# Edits to a minibinder against an ASCH domain-containing protein

Target, an ASCH domain-containing protein: MKAITVWQPWAQLLAEGKKRDETRSWRTNYRGEILIHAAKKDPLFGICQMPDEGWEKALLSFGLYEEFNRFERFPTGAIIGKAILRDCKLIDQEYHDFIKELCPEEFLYGDFTVGRYAWRLEEPEIFKNPIPASGKQGLWNFDGSIWIRNGELFIKEAEHGRENGRID

Starting binder: MSLAERRKKIKELALEVLEAVLSGDKEKIKEMKKKVEEMAEKVGFENMAEFFLKVLEEGKVDEEKFRKMFQ

A model of the two together, with the target as the first chain:
């Protein structure tokens, strides 16, 4: 499965569907399921980087979940959810102005500088139990499968060798 | 201390770190290292303190990148 590494708190915003475009300086032709990997980096770095207005809106969003003052509870170094990579759009002046005017919170959560790319993520699902994993640069391959157990989404990292072919 | 208050204090400190580095004044850098260490525990940013201390130790920084990190 493909995965992308994102700093907190933007990773949480994506997995909860509060942020729909992941902005990057590079494009991809890949479409389909994508895992959202939260970077190891301390969430304070992202929290400090966000503009004041974007920070304030993000803060209110997370406060509804009683995680407002406990940013260390945001998972880091882990796969936290999945989404569908539907489109990868070149950000031109028209798209920049459209997002800025009609989706101001989205504009605050990304770098919509003309010439960058907007990776449209849809159908986000947050995992109840994040899966610890090291991040990689770019769009990287995570070797695992997704299943439902007791009404919860899980991901299983592939082991060295086949799991169903071993005596455990 | 609230997360909003911590964020504000960290951003203010980051500007002081930048100013010390850009000044090239070794005594200001030495004093800033001490301030970073003292504030890291009081405010609660120990992991970021390592970043600030590294910047102060190297005595140089990409100003544009640094300002963007703490805008």
């Amino acid at each position: 499965m493909k995965a992308i590494t994102v700093w907190q708190p933007w990773a949480q915003l994506l997995a909860e569907g509060k942020k729909r475009d992941e902005t990057r300086s590079w494009r991809t032709n890949y479409r389909g399921e994508i895992l959202i990997h939260a970077a190891k980096k301390d969430p304070l770095f992202g929290i400090c980087q966000m503009p004041d207005e974007g920070w304030e809106k993000a803060l209110l969003s997370f406060g509804l979940y009683e995680e407002f003052n406990r940013f260390e509870r945001f998972p880091t170094g882990a796969i936290i959810g999945k989404a569908i990579l539907r489109d990868c759009k070149l950000i031109d002046q028209e798209y920049h102005d459209f997002i800025k005017e009609l989706c101001p919170e989205e504009f605050l959560y990304g770098d919509f500088t003309v010439g960058r790319y907007a990776w449209r993520l849809e159908e986000p699902e947050i995992f109840k139990n994040p899966i610890p994993a090291s991040g990689k640069q770019g769009l990287w391959n995570f070797d695992g499968s997704i299943w439902i157990r007791n009404g919860e989404l899980f991901i299983k990292e592939a082991e060295h060798g086949r799991e169903n072919g071993r005596i455990d | 201390m609230s997360l909003a208050e911590r964020r504000k204090k960290i951003k203010e400190l980051a500007l002081e770190v930048l100013e010390a580095v850009l000044s090239g004044d070794k005594e200001k850098i030495k004093e800033m290292k001490k301030k970073v260490e003292e504030m890291a525990e009081k405010v609660g940013f120990e992991n970021m303190a390592e970043f600030f201390l590294k910047v102060l130790e190297e005595g140089k920084v990409d100003e544009e990148k640094f300002r963007k990190m703490f805008q």

All structures and binding effects below were predicted computationally, and experiments might show something different.

## K68W and F70V

The starting binder, the first parent, was changed from K to W at position 68 and F to V at position 70. In helix 4, K68 had grazed target Q49 and D111, while F70 had rested against target C48. Predicted affinity fell sharply, and the parent was kept. The mutant bound in a different pose, with W68 against target K89, Y95 and R120 and V70 against target F98, suggesting that the original fit had been disrupted.

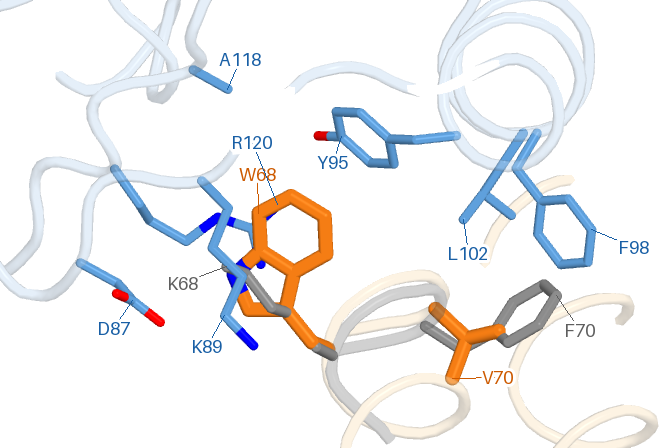
K68W and F70V near target K89, Y95, F98 and R120, with the parent overlaid on the new pose (old side chains gray, new ones orange, target residues blue). In every panel, a dashed line is a polar contact in that particular model; some don't hold up in repeat predictions, and the text doesn't count them.

## G44Q and M48I

This mutant carried G to Q at position 44 and M to I at position 48. Loop residue G44 had skimmed target L44, and M48 in helix 3 had contacted target L44, F45 and C48. Predicted affinity was essentially unchanged, so the parent stayed. I48 reached only target L44 and F45, which apparently gave enough hydrophobic contact.

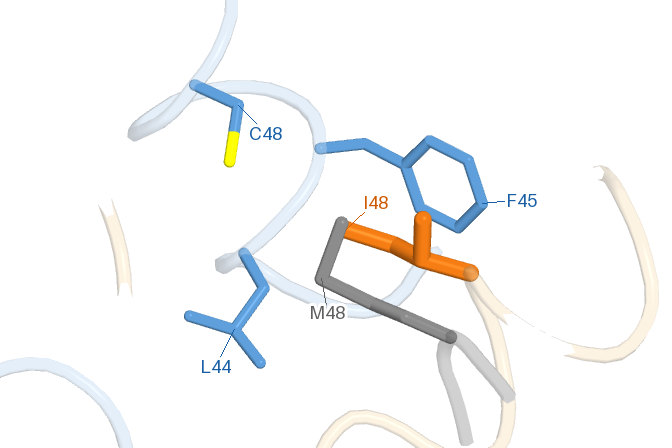
M48I beside target L44, F45 and C48.

## M39L, N47E and M48I

The edits were M to L at position 39, N to E at position 47 and M to I at position 48. M39 had no stable target contact, N47 had hydrogen-bonded to target D42, and M48 had covered target L44, F45 and C48. The combination was predicted to boost binding and became the parent. E47 hydrogen-bonded to the backbone of target D42 and touched target F45, perhaps outweighing repulsion between the two acids, although no edit was tested alone.

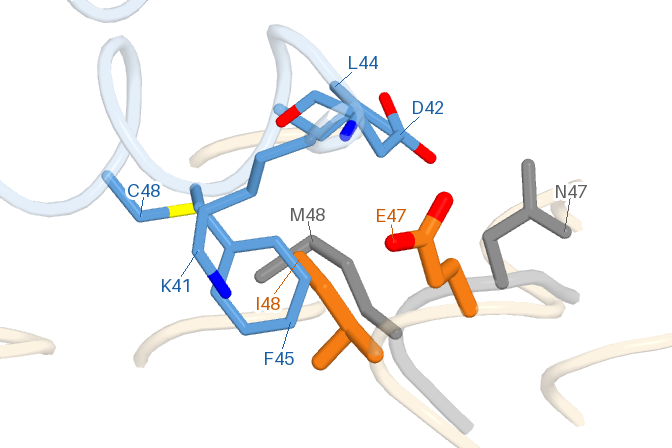
M48I and N47E with target D42, L44 and F45.

## R7Q, I10V and F70D

Next came R to Q at position 7, I to V at position 10 and F to D at position 70. From helix 1, R7 had formed a salt bridge with target D52 and hydrogen bonds to the backbone of target I47 and M50. I10 and F70 had both met target C48. Predicted affinity was much lower, and the edits were dropped. No reliable pose emerged, plausibly because polar anchoring and hydrophobic contact were reduced together.

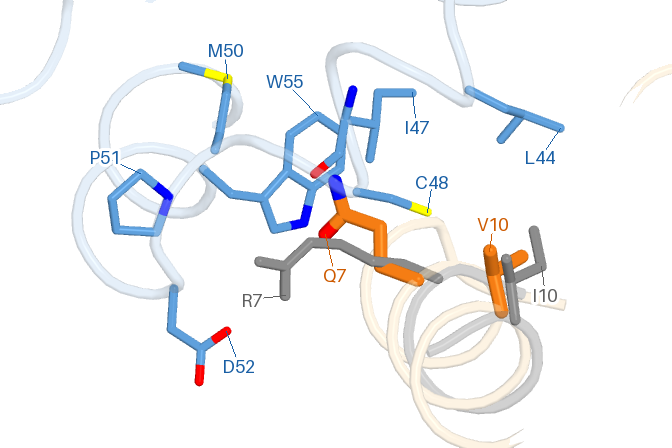
R7Q and I10V overlaid on the parent's pose, near target I47, C48 and D52.

## L15S and K34A

The edits L to S at position 15 and K to A at position 34 replaced residues in helices 1 and 2 that lacked lasting target contacts. Predicted affinity rose, and both edits were carried forward. Neither new residue engaged the target, so the contacts did not explain the gain.

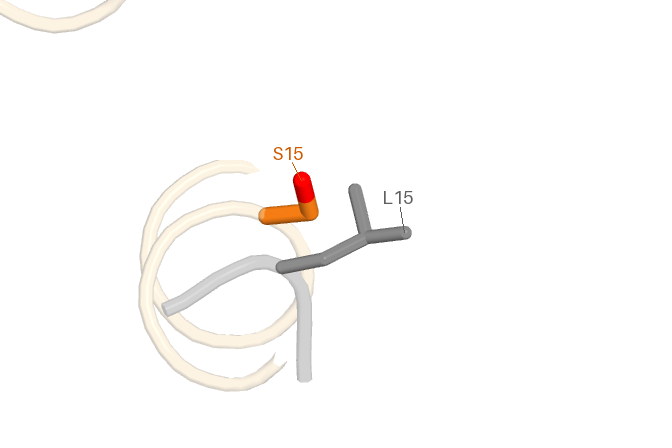
L15S, with no target residue close enough to draw.

## G44Q and K60N

Two loop residues changed: G to Q at position 44 and K to N at position 60. G44 had brushed target L44, while K60 had no regular target partner. Predicted binding held level, and the parent was retained. Q44 and N60 likewise made little or no contact, a likely reason for the indifference.

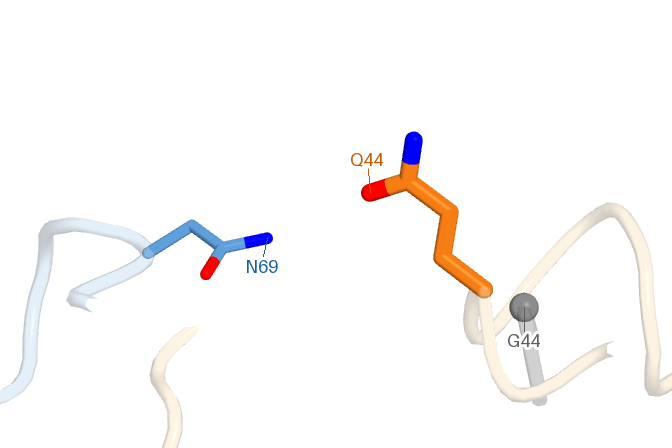
G44Q near target N69.

## G44D, E47Q and F70R

This mutant combined G to D at position 44, E to Q at position 47 and F to R at position 70. G44 had grazed target L44, E47 had bonded to the backbone of target D42, and F70 had lain against target F45 and C48. The set was predicted to diminish binding greatly and was discarded. The binder could not be placed with confidence; a charged arginine may have suited the nonpolar patch poorly.

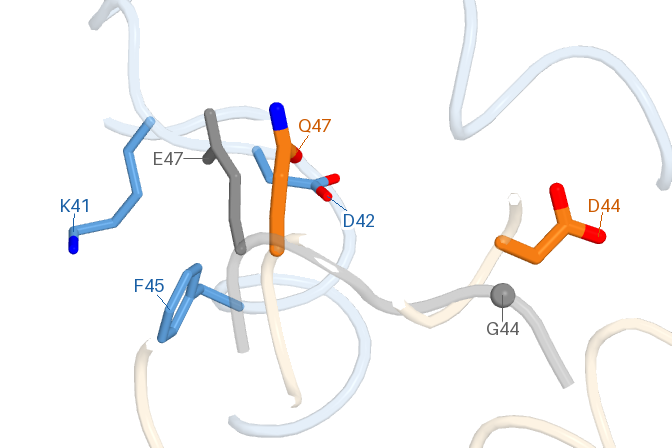
E47Q and G44D superimposed on the parent's pose, beside target K41, D42 and F45.

## R7K, E47Y and F70L

The edits were R to K at position 7, E to Y at position 47 and F to L at position 70. R7 had engaged target D52 and nearby backbone, E47 target D42, and F70 target F45 and C48. Predicted affinity fell steeply, leaving the parent in place. No dependable pose was found. Lysine kept the charge but probably could not reproduce arginine's hydrogen bonds, though either other edit might have contributed.

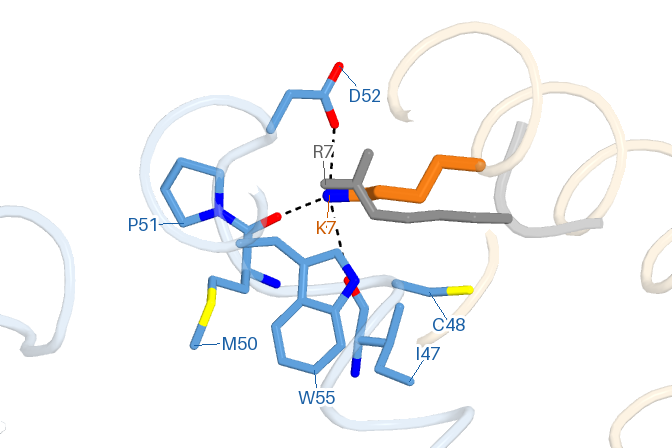
R7K among target I47, M50, D52 and W55.

## K9V, E19D and F45I

Here the binder received K to V at position 9, E to D at position 19 and F to I at position 45. Its K9 and E19, in helix 1, had no persistent target contacts, and its loop residue F45 had skimmed target L44. Predicted affinity was higher, making this the new parent. The new residues made no additional contacts, and binder R6 lost a salt bridge with target E72, so the interface offered no clear explanation.

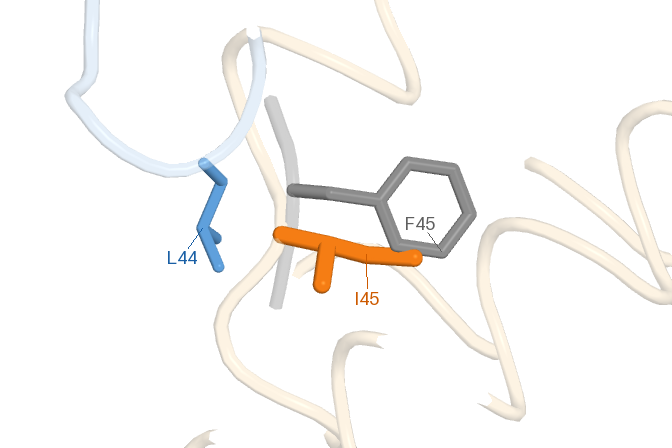
Binder edit F45I next to target L44.

## L3M, R6Q and I48D

This mutant had L to M at position 3, R to Q at position 6 and I to D at position 48. L3 had leaned on target F68 and R70, R6 on target L44, and I48 on target L44 and F45. With far lower predicted affinity, it was set aside. Its pose was uncertain, and the cost of burying aspartate against hydrophobic residues was one plausible cause.

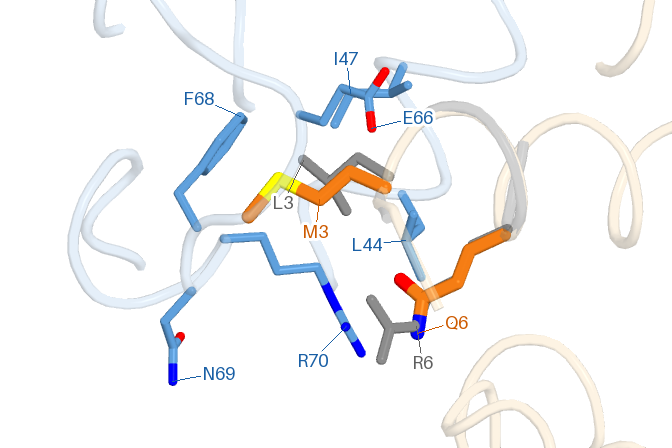
L3M and R6Q overlaid on the parent's pose, near target L44, F68 and R70.

## A40K, G44M and Q71L

The edits were A to K at position 40, G to M at position 44 and Q to L at position 71. A40 had no stable target contact, while hydrogen bonds had linked the G44 backbone to target R70 and Q71 to the backbone of target Q49. Predicted affinity hardly moved, and the parent stayed. Both bonds disappeared, suggesting that they were dispensable. Binder K11 also exchanged its salt bridge with target D52 for a hydrogen bond to the backbone of target C48.

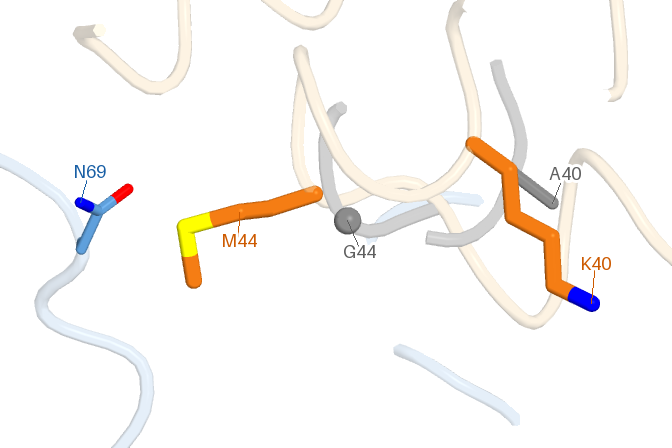
G44M and A40K with target N69.

## L3G, I48V and F70I

Three residues changed: L to G at position 3, I to V at position 48 and F to I at position 70. L3 had contacted target F68 and R70, I48 target L44 and F45, and F70 target C48. The edits were predicted to diminish binding severely and were not kept. No convincing pose remained, possibly because three smaller residues buried too little nonpolar surface.

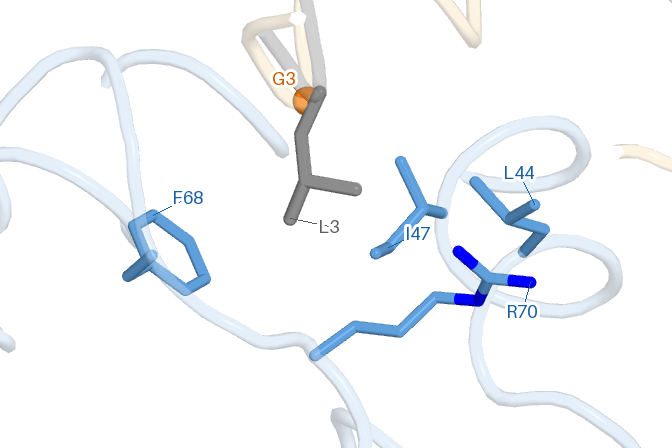
L3G placed on the parent's pose, beside target L44, I47, F68 and R70.

## E47K, M69W and Q71L

This mutant joined E to K at position 47, M to W at position 69 and Q to L at position 71. E47 had bonded to the backbone of target D42, and M69 and Q71 to that of target Q49; M69 had also touched target F45. Predicted affinity fell a long way, so the parent was retained. K47 still touched target D42 and W69 met target W7 and F45, but all three hydrogen bonds were gone. Because L71 had been tolerated earlier, the other two edits were likelier causes.

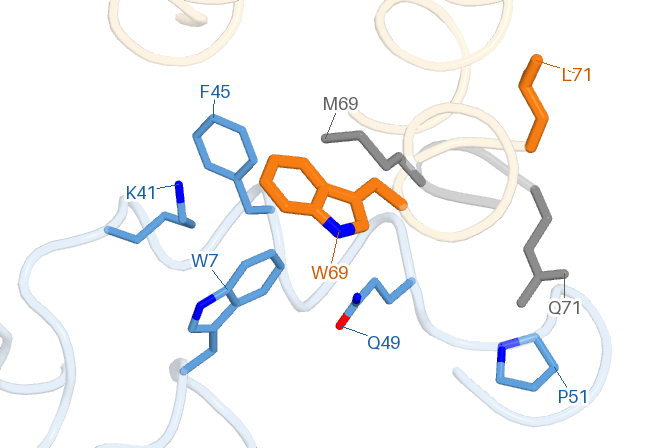
M69W and Q71L near target W7, F45 and Q49.

## R6Y, R7K and F51Q

The edits were R to Y at position 6, R to K at position 7 and F to Q at position 51. R6 had touched target L44, R7 had gripped target D52 and nearby backbone, and F51 in helix 3 had rested on target F45. Much lower predicted affinity ruled the mutant out. As with the earlier K7 mutant, no trustworthy pose emerged, although losing the aromatic contact of F51 could also have mattered.

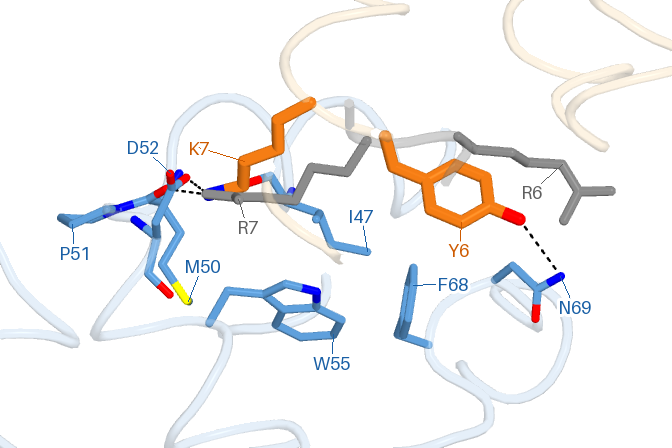
R7K and R6Y with target I47, D52, W55 and F68.

## E47Y and I48Q

Helix 3 received E to Y at position 47 and I to Q at position 48. E47 had bonded to target D42, and I48 had covered target L44 and F45. The pair was predicted to diminish binding strongly and was dropped. The pose was unresolved, perhaps because a hydrogen bond and the neighbouring hydrophobic contact were both compromised.

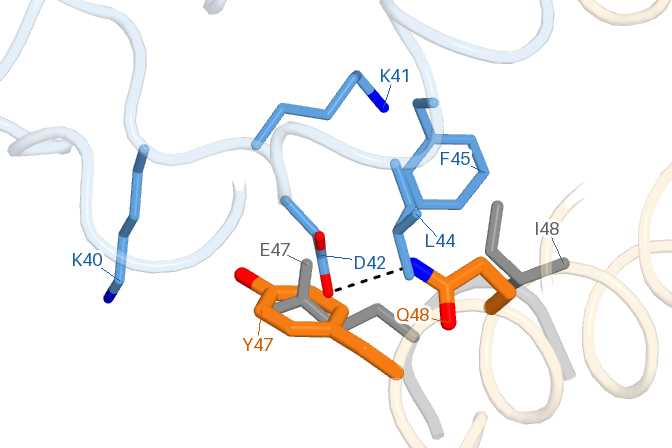
E47Y and I48Q beside target D42, L44 and F45.

## A40G, E47N and I48M

Here A to G at position 40 accompanied two reversions, E to N at position 47 and I to M at position 48. A40 had no regular target partner, E47 had met target D42, and I48 target L44 and F45. Predicted affinity was far lower, and the parent stood. N47 and M48 kept those partners, but binder R7 packed less against target C48 and D52, while salt bridges formed elsewhere. Glycine may have destabilized helix 2, or the reversions may have undone an earlier gain.

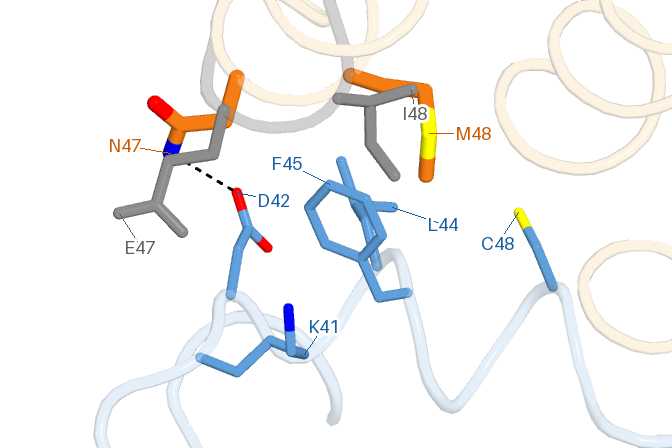
E47N and I48M with target D42, L44, F45 and C48.

## G44E and E47K

This mutant carried G to E at position 44 and E to K at position 47. The G44 backbone had hydrogen-bonded to target R70, and E47 to the backbone of target D42. Predicted affinity fell sharply, and neither edit was kept. E44 merely grazed target L44, and K47 touched target D42 without a hydrogen bond or salt bridge. Position 44 had tolerated Q and M, which pointed toward K47, though an acid at 44 might also have been harmful.

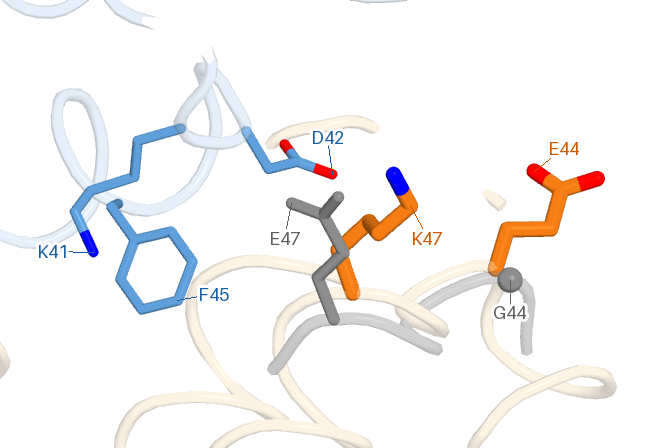
E47K and G44E near target K41, D42 and F45.

## The resulting design

Best design overall: MSLAERRKVIKELASEVLDAVLSGDKEKIKEMKAKVEELAEKVGIEEIAEFFLKVLEEGKVDEEKFRKMFQ

This binder carried V9, S15, D19, A34, L39, I45, E47 and I48 from three accepted mutants. Its predicted affinity was far higher than that of the starting binder, and its interface was modelled with confidence.

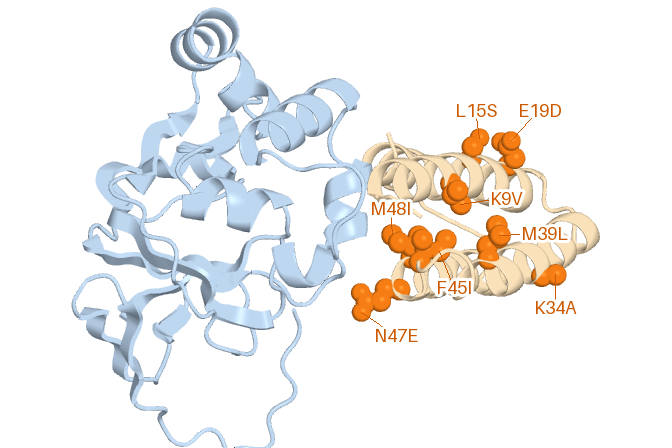
The final complex, with the target pale blue, the binder pale orange and side chains differing from the start as orange spheres.

## What the predictions favored

The predictions favored hydrophobic side chains over target L44, F45 and C48, supplied by binder I10, I48, F51, M69 and F70, with binder L3 against target F68 and R70. Position 48 accepted either isoleucine or methionine. Beside this patch, they favored arginine at binder position 7, which paired with target D52, bonded to nearby backbone and rested on target W55. Glutamate at position 47 reached the backbone of target D42 despite their like charges, whereas both mutants with lysine there fared much worse.

The edits to avoid appeared to be replacing binder R7, E47 or F70, putting polar residues at 48 or 51, and shrinking several hydrophobic contacts at once. Binder position 44 tolerated neutral replacements, while acids there appeared only in mutants with much lower predicted affinity. Every mutant combined edits, so these preferences for individual positions remained inferences.